Side-chain replacements in a minibinder against a single-stranded DNA-binding protein

The target was a single-stranded DNA-binding protein from Promicromonospora, or possibly one domain of it, with the sequence: MKDVVVTVSGFAGSNPALHVTPDKDKEWTSFRVASTRRYVNDDGEWTDGRTLWFTVKAWRAAAQNVVRSVRKGDPVVVTGRLEVDEWTGPDGQERVSLVIAASAVGIDATRGRVEFSRLVHHGRPADDPFAVVPPDEGGEARPDAPLPDGGLDGVPDLDGTGRRELVTA

The starting design was a 71-residue minibinder with the sequence: HKSKEDYAEIVRRLGAKYGIDPAEVEKIVESAADLDGEPAYEMYYMYAKEAIKLSGKLTPDVLAEINRAFQ

Co-folded model of the target and the binder:
């Protein structure tokens, strides 16, 4: 059976925390992502659609990076394998969890300024017995770019979302 | 029905039974407690299941026990 790959744009609904298996040989993290479609209704007004909740999982080095990079309320884009987890809730109701086994987690730069820090020694190939990591000082300067005009119209203000319960389906 | 503390106790009991490090169990409980309502309940369940799965102990019988515990 082929994997279902999805890309979800939304906001982090929880802070990732770094977890380690009992054998301490695997690190993992999980956090929630809320994706709410906004659309213009028949009256020309912006309206919120249904909020979908996703559980995002990451492992090993990706888990460390996610924990260091993502905070509750951050705008995120997540790509990965969709897993659908069916389970029975406390009242006997069938429930469905939407889980993304992440291959990429990014801060959504269309919604704010993002700064990246390269981890030089992290992920170094083990195939070079003479691996000496020289300082990376070459050519990283970006050309100056004009700042984007205007604000981010139509984006819901997140500073109120920490006090409002999101409705899940 | 169940409160966050009731779910936390379920996670602790399952963690102890399946040999999850108590320190990791408490991090799981803390991670799920950041949410309220139905998302919090789901996170307790998902975290417990994932921890037991990654420890190599998630069999069909264990999964059925987890599901019963969270009912």
């Amino acid at each position: 059976m082929k994997d279902v790959v999805v890309t979800v744009s939304g906001f982090a609904g929880s802070n990732p925390a770094l977890h380690v298996t009992p054998d301490k040989d695997k690190e993992w993290t999980s956090f929630r992502v809320a994706s709410t479609r906004r659309y213009v209704n028949d009256d020309g007004e912006w309206t919120d659609g249904r909020t979908l909740w996703f559980t995002v999982k990451a492992w090993r080095a990706a888990a460390q990076n996610v924990v260091r990079s993502v905070r509750k309320g951050d705008p995120v884009v997540v790509t990965g394998r969709l897993e659908v987890d069916e389970w029975t809730g406390p009242d006997g109701q069938e429930r469905v969890s939407l889980v993304i086994a992440a291959s990429a987690v990014g801060i959504d730069a269309t919604r704010g300024r993002v700064e990246f820090s390269r981890l030089v020694h992290h992920g170094r190939p083990a195939d070079d017995p003479f691996a000496v990591v020289p300082p990376d000082e070459g050519g990283e300067a970006r050309p100056d770019a004009p700042l984007p005009d205007g604000g981010l119209d139509g984006v819901p203000d997140l500073d109120g979302t920490g006090r409002r319960e999101l409705v899940t389906a | 029905h169940k409160s966050k503390e009731d779910y936390a106790e379920i996670v602790r009991r399952l963690g102890a039974k399946y040999g999850i490090d108590p320190a990791e169990v408490e991090k799981i409980v803390e991670s799920a407690a950041d949410l309220d309502g139905e998302p919090a309940y789901e996170m307790y369940y998902m975290y417990a299941k994932e921890a037991i799965k990654l420890s190599g102990k998630l069999t069909p019988d264990v999964l059925a026990e987890i599901n019963r515990a969270f009912q």

The site lay across the target's strands and adjoining loops, where the tryptophans W28, W53, W59 and W87 stood among the charged residues R32, K57, D85 and R95. In the starting design, binder helix 3 covered the strands, while helix 2 met the target loop containing L18, H19 and V20. All structures were predicted, and every binding outcome was computed from them rather than measured. Each variant was made from, and compared with, the best design so far, termed the incumbent.

(1) Incorporating M43D and E50W was predicted to leave affinity about the same. In helix 3, binder position 43 exchanged packing against target R32 for a salt bridge, while position 50 still lay against target W28 and K57 but no longer paired with the lysine's charge. Binder D36 gained a salt bridge to target K72, whereas binder E38 and E42 lost theirs. Gains and losses may have cancelled, and the starting design remained the incumbent.

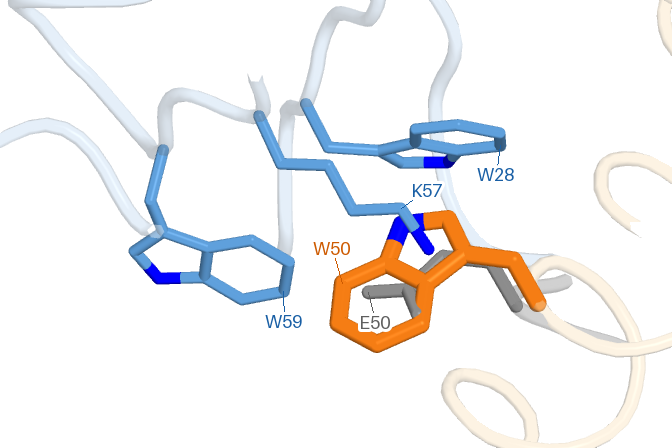
The E50W replacement beside target W28, K57 and W59, with the old side chain gray, the new one orange and target residues blue. Throughout, dashed lines are the polar contacts of just the one model drawn; a bond that most other predictions lack is treated as absent in the text.

(2) The binder was changed by K27Y, and the predicted consequence was impaired binding. The helix 2 lysine had formed a hydrogen bond to the backbone of target L18, which a rigid aromatic side chain might struggle to reproduce. The variant could not be placed reliably, so this explanation remained tentative. The lysine was kept.

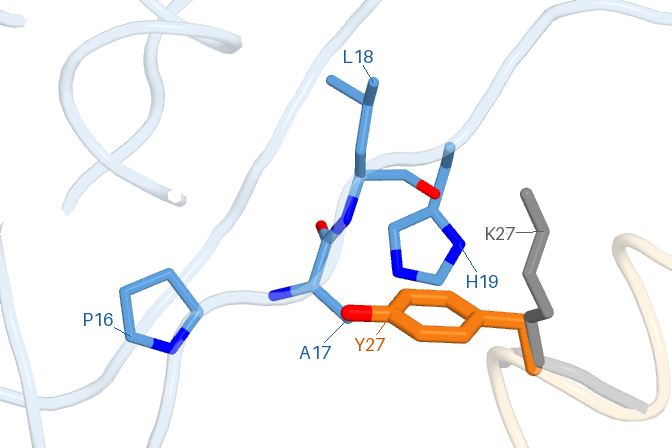
The K27Y variant laid onto the earlier design's pose, with target P16, A17, L18 and H19.

(3) In silico, the I28A variant's affinity improved over the incumbent. Both side chains at this helix 2 position only grazed target H19, and the contacts changed elsewhere. Binder S31 gained a hydrogen bond to the backbone of target N15, binder D34 met target K72, and binder Y47 left target S30 for H19. The smaller residue may have let helix 2 settle more comfortably against the loop. I28A was carried forward.

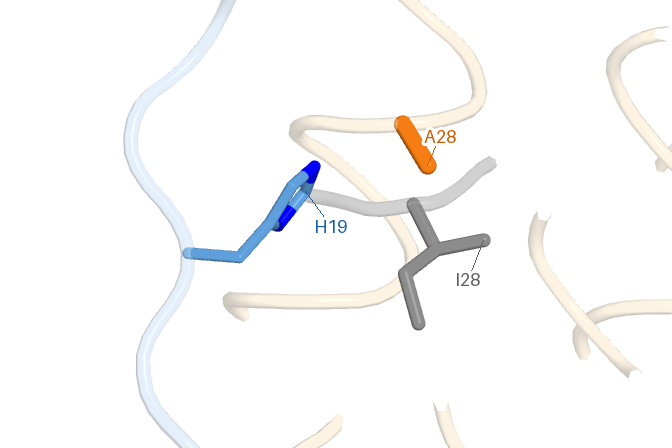
The I28A replacement beside target H19.

(4) Once L54D was introduced, the modelled interaction weakened greatly. The leucine in helix 3 had rested against target T21 and W28, and no dependable binding arrangement emerged with aspartate. A short, charged side chain would offer the tryptophan little nonpolar surface and be costly to withdraw from water, which probably accounted for the loss. The incumbent stood.

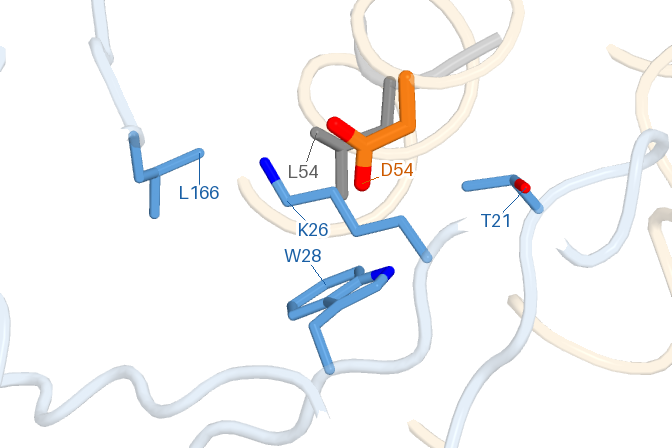
The L54D replacement with target T21, K26, W28 and L166.

(5) The pair E38D and E42R was predicted to be unfavorable for binding. In helix 3, binder D38 preserved the salt bridge to target R95. Binder R42, however, gave up the glutamate's salt bridge to target R32 and hydrogen bond to S97, and brought positive charge near target R32 and R95. Binder P39 also parted from target W53. Repulsion was the likeliest cause, although the replacements were not separated, and neither was kept.

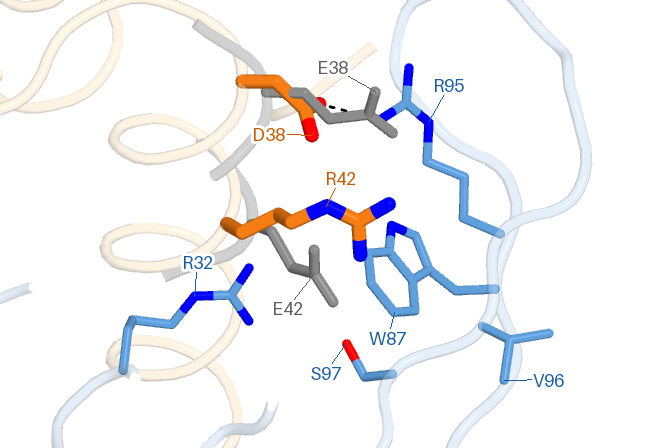
The E42R and E38D replacements with target R32, W87, R95 and S97.

(6) Incorporating A51I reduced the computed affinity. Alanine and isoleucine alike made only marginal contact with target W28 from helix 3. Farther away, binder D34 took over from S31 in hydrogen bonding to target N15, and packing against target K72 and G13 was lost. The local contacts did not explain the decline, though a β-branched side chain may have fitted the helix poorly. The replacement was dropped.

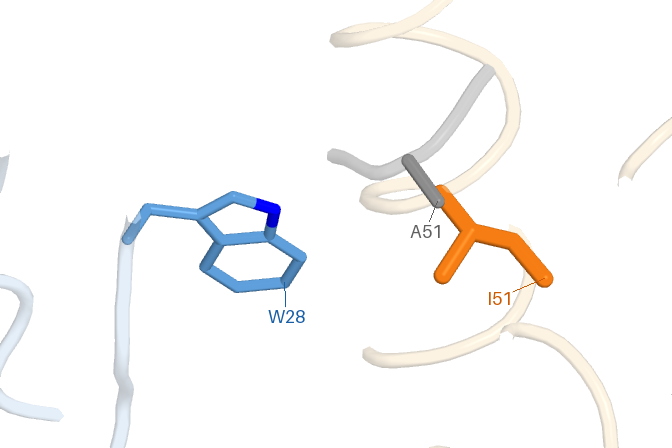
The A51I replacement beside target W28.

(7) The binder was changed by L35E and L54M, with no net effect on predicted binding. At binder loop position 35, leucine had covered target G13, S14 and W53, whereas glutamate found no stable partner. In helix 3, binder M54 retained the contacts with target T21 and W28 and extended to K26 and W59. Broader packing at one position may have offset its loss at the other. The incumbent was unchanged.

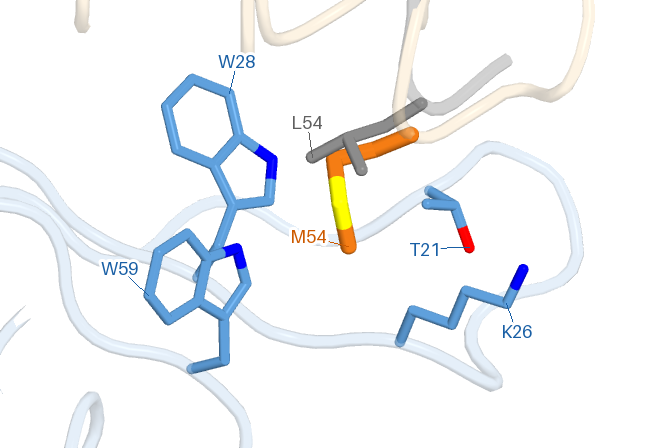
The L54M replacement with target T21, K26, W28 and W59.

(8) In silico, the variant carrying E42D and M46L surpassed the incumbent in affinity. Binder D42 no longer lay against target R32, but kept the salt bridge to it and the contacts with target W87 and S97. One turn along helix 3, binder L46 reached target T55, D85 and V99, where methionine had met S97. This wider packing may have helped, although neither replacement could be credited alone. Both were carried forward.

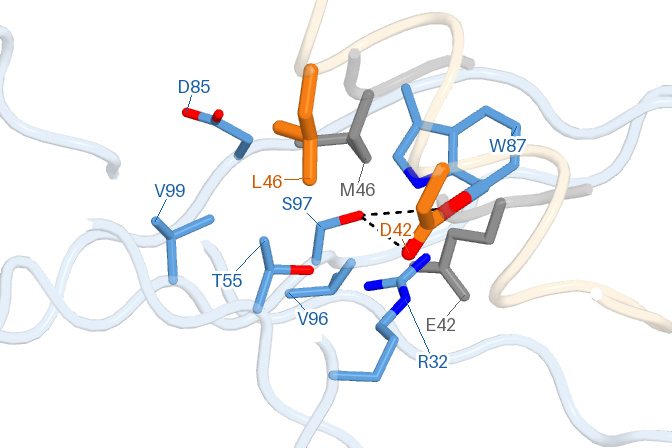
The E42D and M46L replacements with target R32, T55, D85, W87, S97 and V99.

(9) Once Y41M was introduced, the predicted interaction weakened sharply. The helix 3 tyrosine had lain against both target W87 and P90, but methionine reached only the proline. Binder P39 also lost its backbone hydrogen bond to target R32 and its contact with W53. In this setting methionine apparently could not cover the tryptophan as the aromatic ring had, and the incumbent was retained.

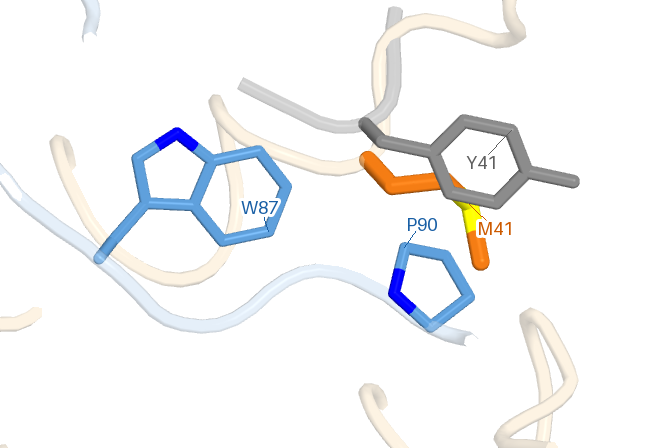
The Y41M replacement with target W87 and P90.

(10) E50L was neutral for binding in the prediction. Leucine maintained this helix 3 position's contact with target W28 but forfeited the salt bridge to target K57 and the hydrogen bond to W59. Among other shifts, binder E24 gained a hydrogen bond to target H19. The polar contacts of binder E50 therefore seemed dispensable or readily compensated. The replacement was not adopted.

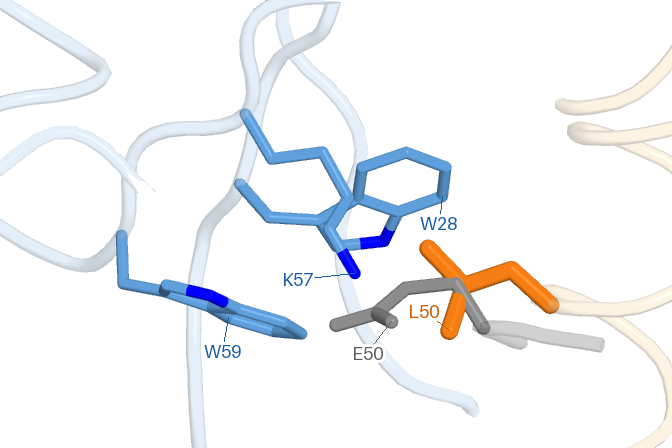
The E50L replacement with target W28, K57 and W59.

(11) Incorporating D42E and A51L boosted the predicted affinity. The restored glutamate in helix 3 kept the aspartate's polar bonds and added packing against target R32 and S97, while binder L51, like alanine, only brushed target W28. The binder also shifted on the target, and its E24 and S31 gained hydrogen bonds to target H19 and the N15 backbone, respectively. The benefit may have come from this repositioning rather than any single contact. This variant became the incumbent.

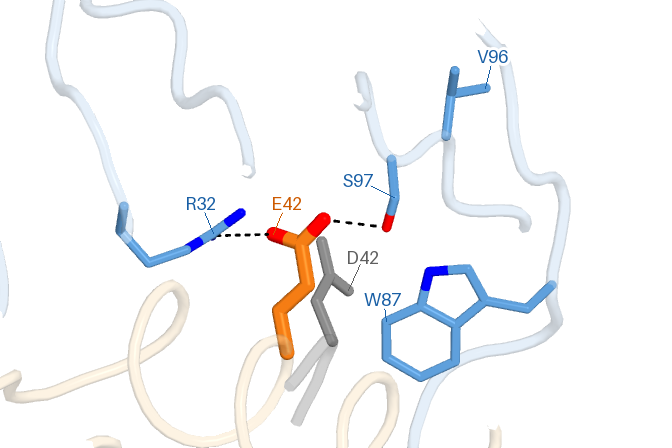
The D42E replacement with target R32, W87, V96 and S97.

(12) The binder was changed by E50D, and enhanced binding followed in the model. Like glutamate, aspartate rested against target W28 and formed a salt bridge with K57. Elsewhere on helix 3, binder L46 gained contact with target T55, and binder S55 with target P22. The shorter side chain may have allowed the helix to seat more closely while preserving the charge pair. E50D was carried forward.

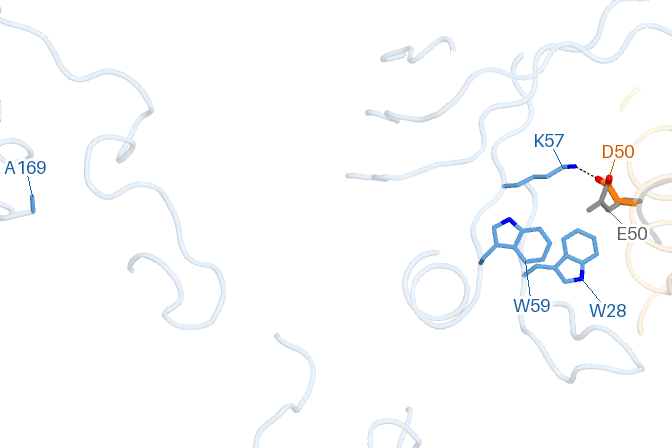
The E50D replacement with target W28, K57 and W59.

(13) In silico, the affinity of the variant combining Y41M and L46E improved over the incumbent. Binder M41 lost the tyrosine's hydrogen bond to target R95 but still packed against W87, P90 and R95, keeping the tryptophan contact it had lacked in variant 9. Also in helix 3, binder E46 left target T55 and formed a hydrogen bond to S97, which binder E42 relinquished. That bond may have helped despite the nearby negative charge of target D85, but the contacts did not fully explain the gain. Both replacements entered the incumbent.

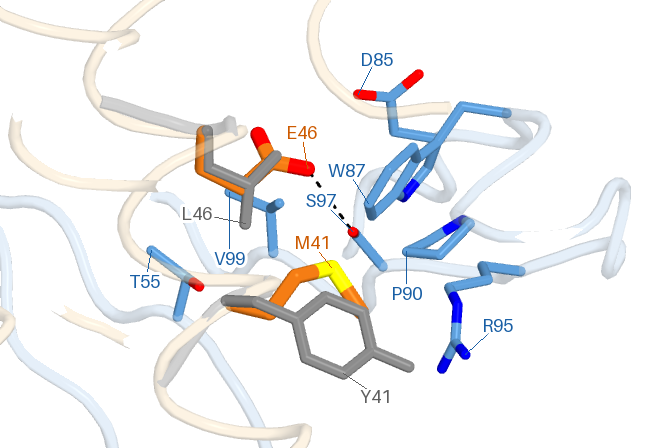
The Y41M and L46E replacements with target T55, D85, W87, P90, R95 and S97.

(14) Once Y47H was introduced, the computed interaction weakened. From helix 3, tyrosine had spanned target H19, W28 and S30 and made a hydrogen bond to H19. The new histidine scarcely reached target S30, and binder L51 also lost its packing against target W28. The smaller ring was probably too short to bridge the loop and strand, and tyrosine was kept.

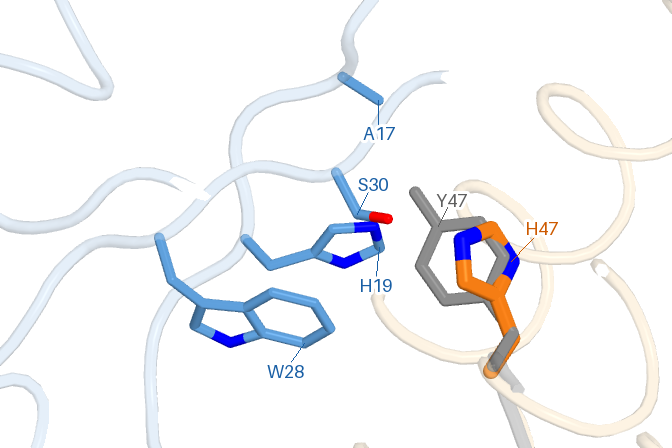
The Y47H replacement with target A17, H19, W28 and S30.

(15) Together, E24L and F70M were strongly unfavorable for predicted binding. In helix 2, binder L24 lay against target H19 and W28 but could not supply the glutamate's hydrogen bonds to H19 and the V20 backbone. In helix 4, binder M70 settled against target W87, which phenylalanine had only skimmed. Binder S31 also lost its bond to target N15. Loss of polar anchoring along the loop was a plausible cause, although a cost from F70M could not be excluded. Neither was retained.

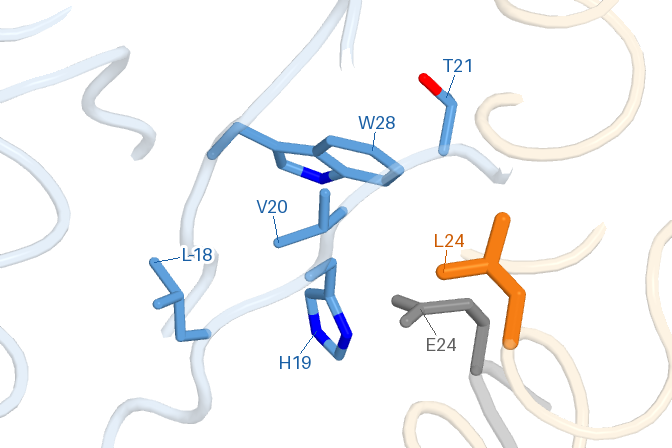
The E24L replacement with target H19, V20 and W28.

(16) Incorporating A28S and P39I was predicted to reduce affinity. Binder position 28 in helix 2 stayed at the fringe of target H19, and position 39 in helix 3 stayed against target W53, so direct contacts offered no explanation. Binder D34, however, lost its packing against target S14 and its hydrogen bonds to N15, suggesting an indirect disturbance by either replacement or both. The incumbent stood.

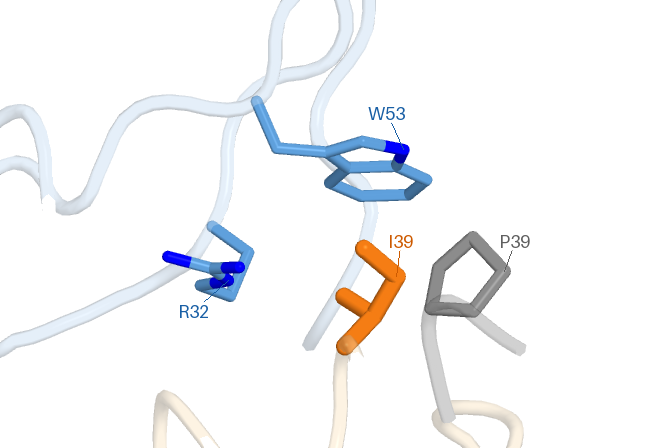
The P39I replacement with target R32 and W53.

(17) The binder was changed by L35M and M41Y, and modelled binding was impaired. In the binder loop, M35 held target R32 and W53 but lost G13 and S14, and neighboring binder D34 lost contacts with target S14, N15 and K72. In helix 3, binder Y41 still covered target W87 and P90, exchanging packing against R95 for a hydrogen bond. Loosening around the loop may have been responsible, although the two effects were not isolated. Both replacements were discarded.

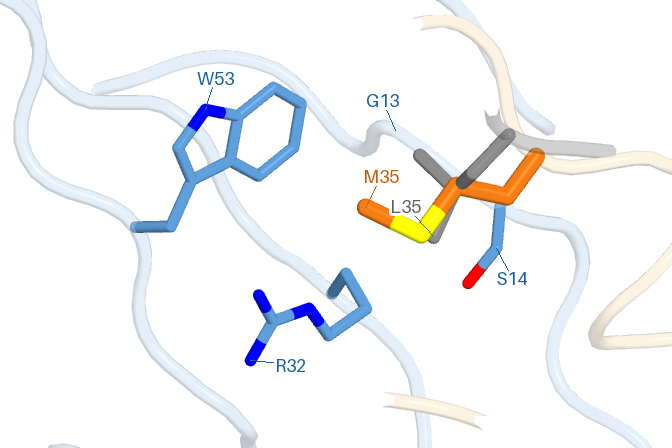
The L35M replacement with target G13, S14, R32 and W53.

The best design overall was variant 13, which differed from the start by I28A, Y41M, M46E, E50D and A51L. It ranked far above the start in predicted binding, and its interface was modelled with confidence.

Its sequence was: HKSKEDYAEIVRRLGAKYGIDPAEVEKAVESAADLDGEPAMEMYYEYAKDLIKLSGKLTPDVLAEINRAFQ

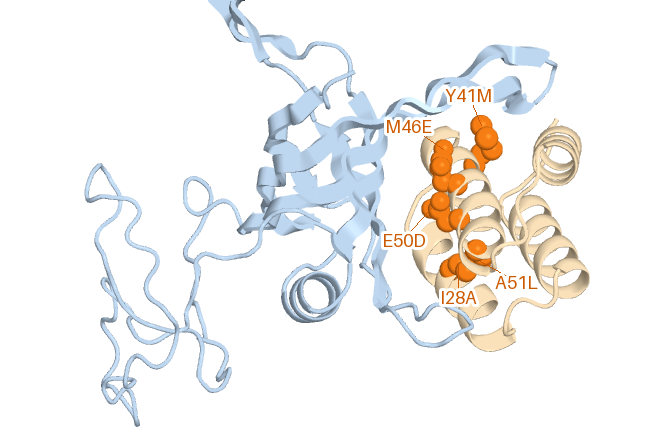
The whole final complex, with the target pale blue, the binder pale orange and the side chains that differ from the start as orange spheres.

Taken together, the predictions favored acidic side chains on binder helix 3 opposite the target's basic residues: binder E38 and E42 facing target R95 and R32, and the short binder D50 facing target K57. They also favored nonpolar or aromatic cover for the target's tryptophans, with binder L35 and P39 on target W53, and binder Y47 and L54 on target W28. Binder position 41 accepted tyrosine or methionine, provided, it appeared, that the side chain reached target W87. Methionine was favored there only in a design that also placed binder E46 against target S97. Along helix 2, the preferred arrangement was a small alanine at binder position 28, with E24, K27, S31 and D34 hydrogen bonding to the target loop.

The predictions disfavored aspartate at binder position 54, histidine at 47, tyrosine at 27 and isoleucine at 51. On the less certain evidence of paired replacements, they also argued against a positive charge at binder position 42 and against giving up the hydrogen bonds of position 24 for nonpolar contact.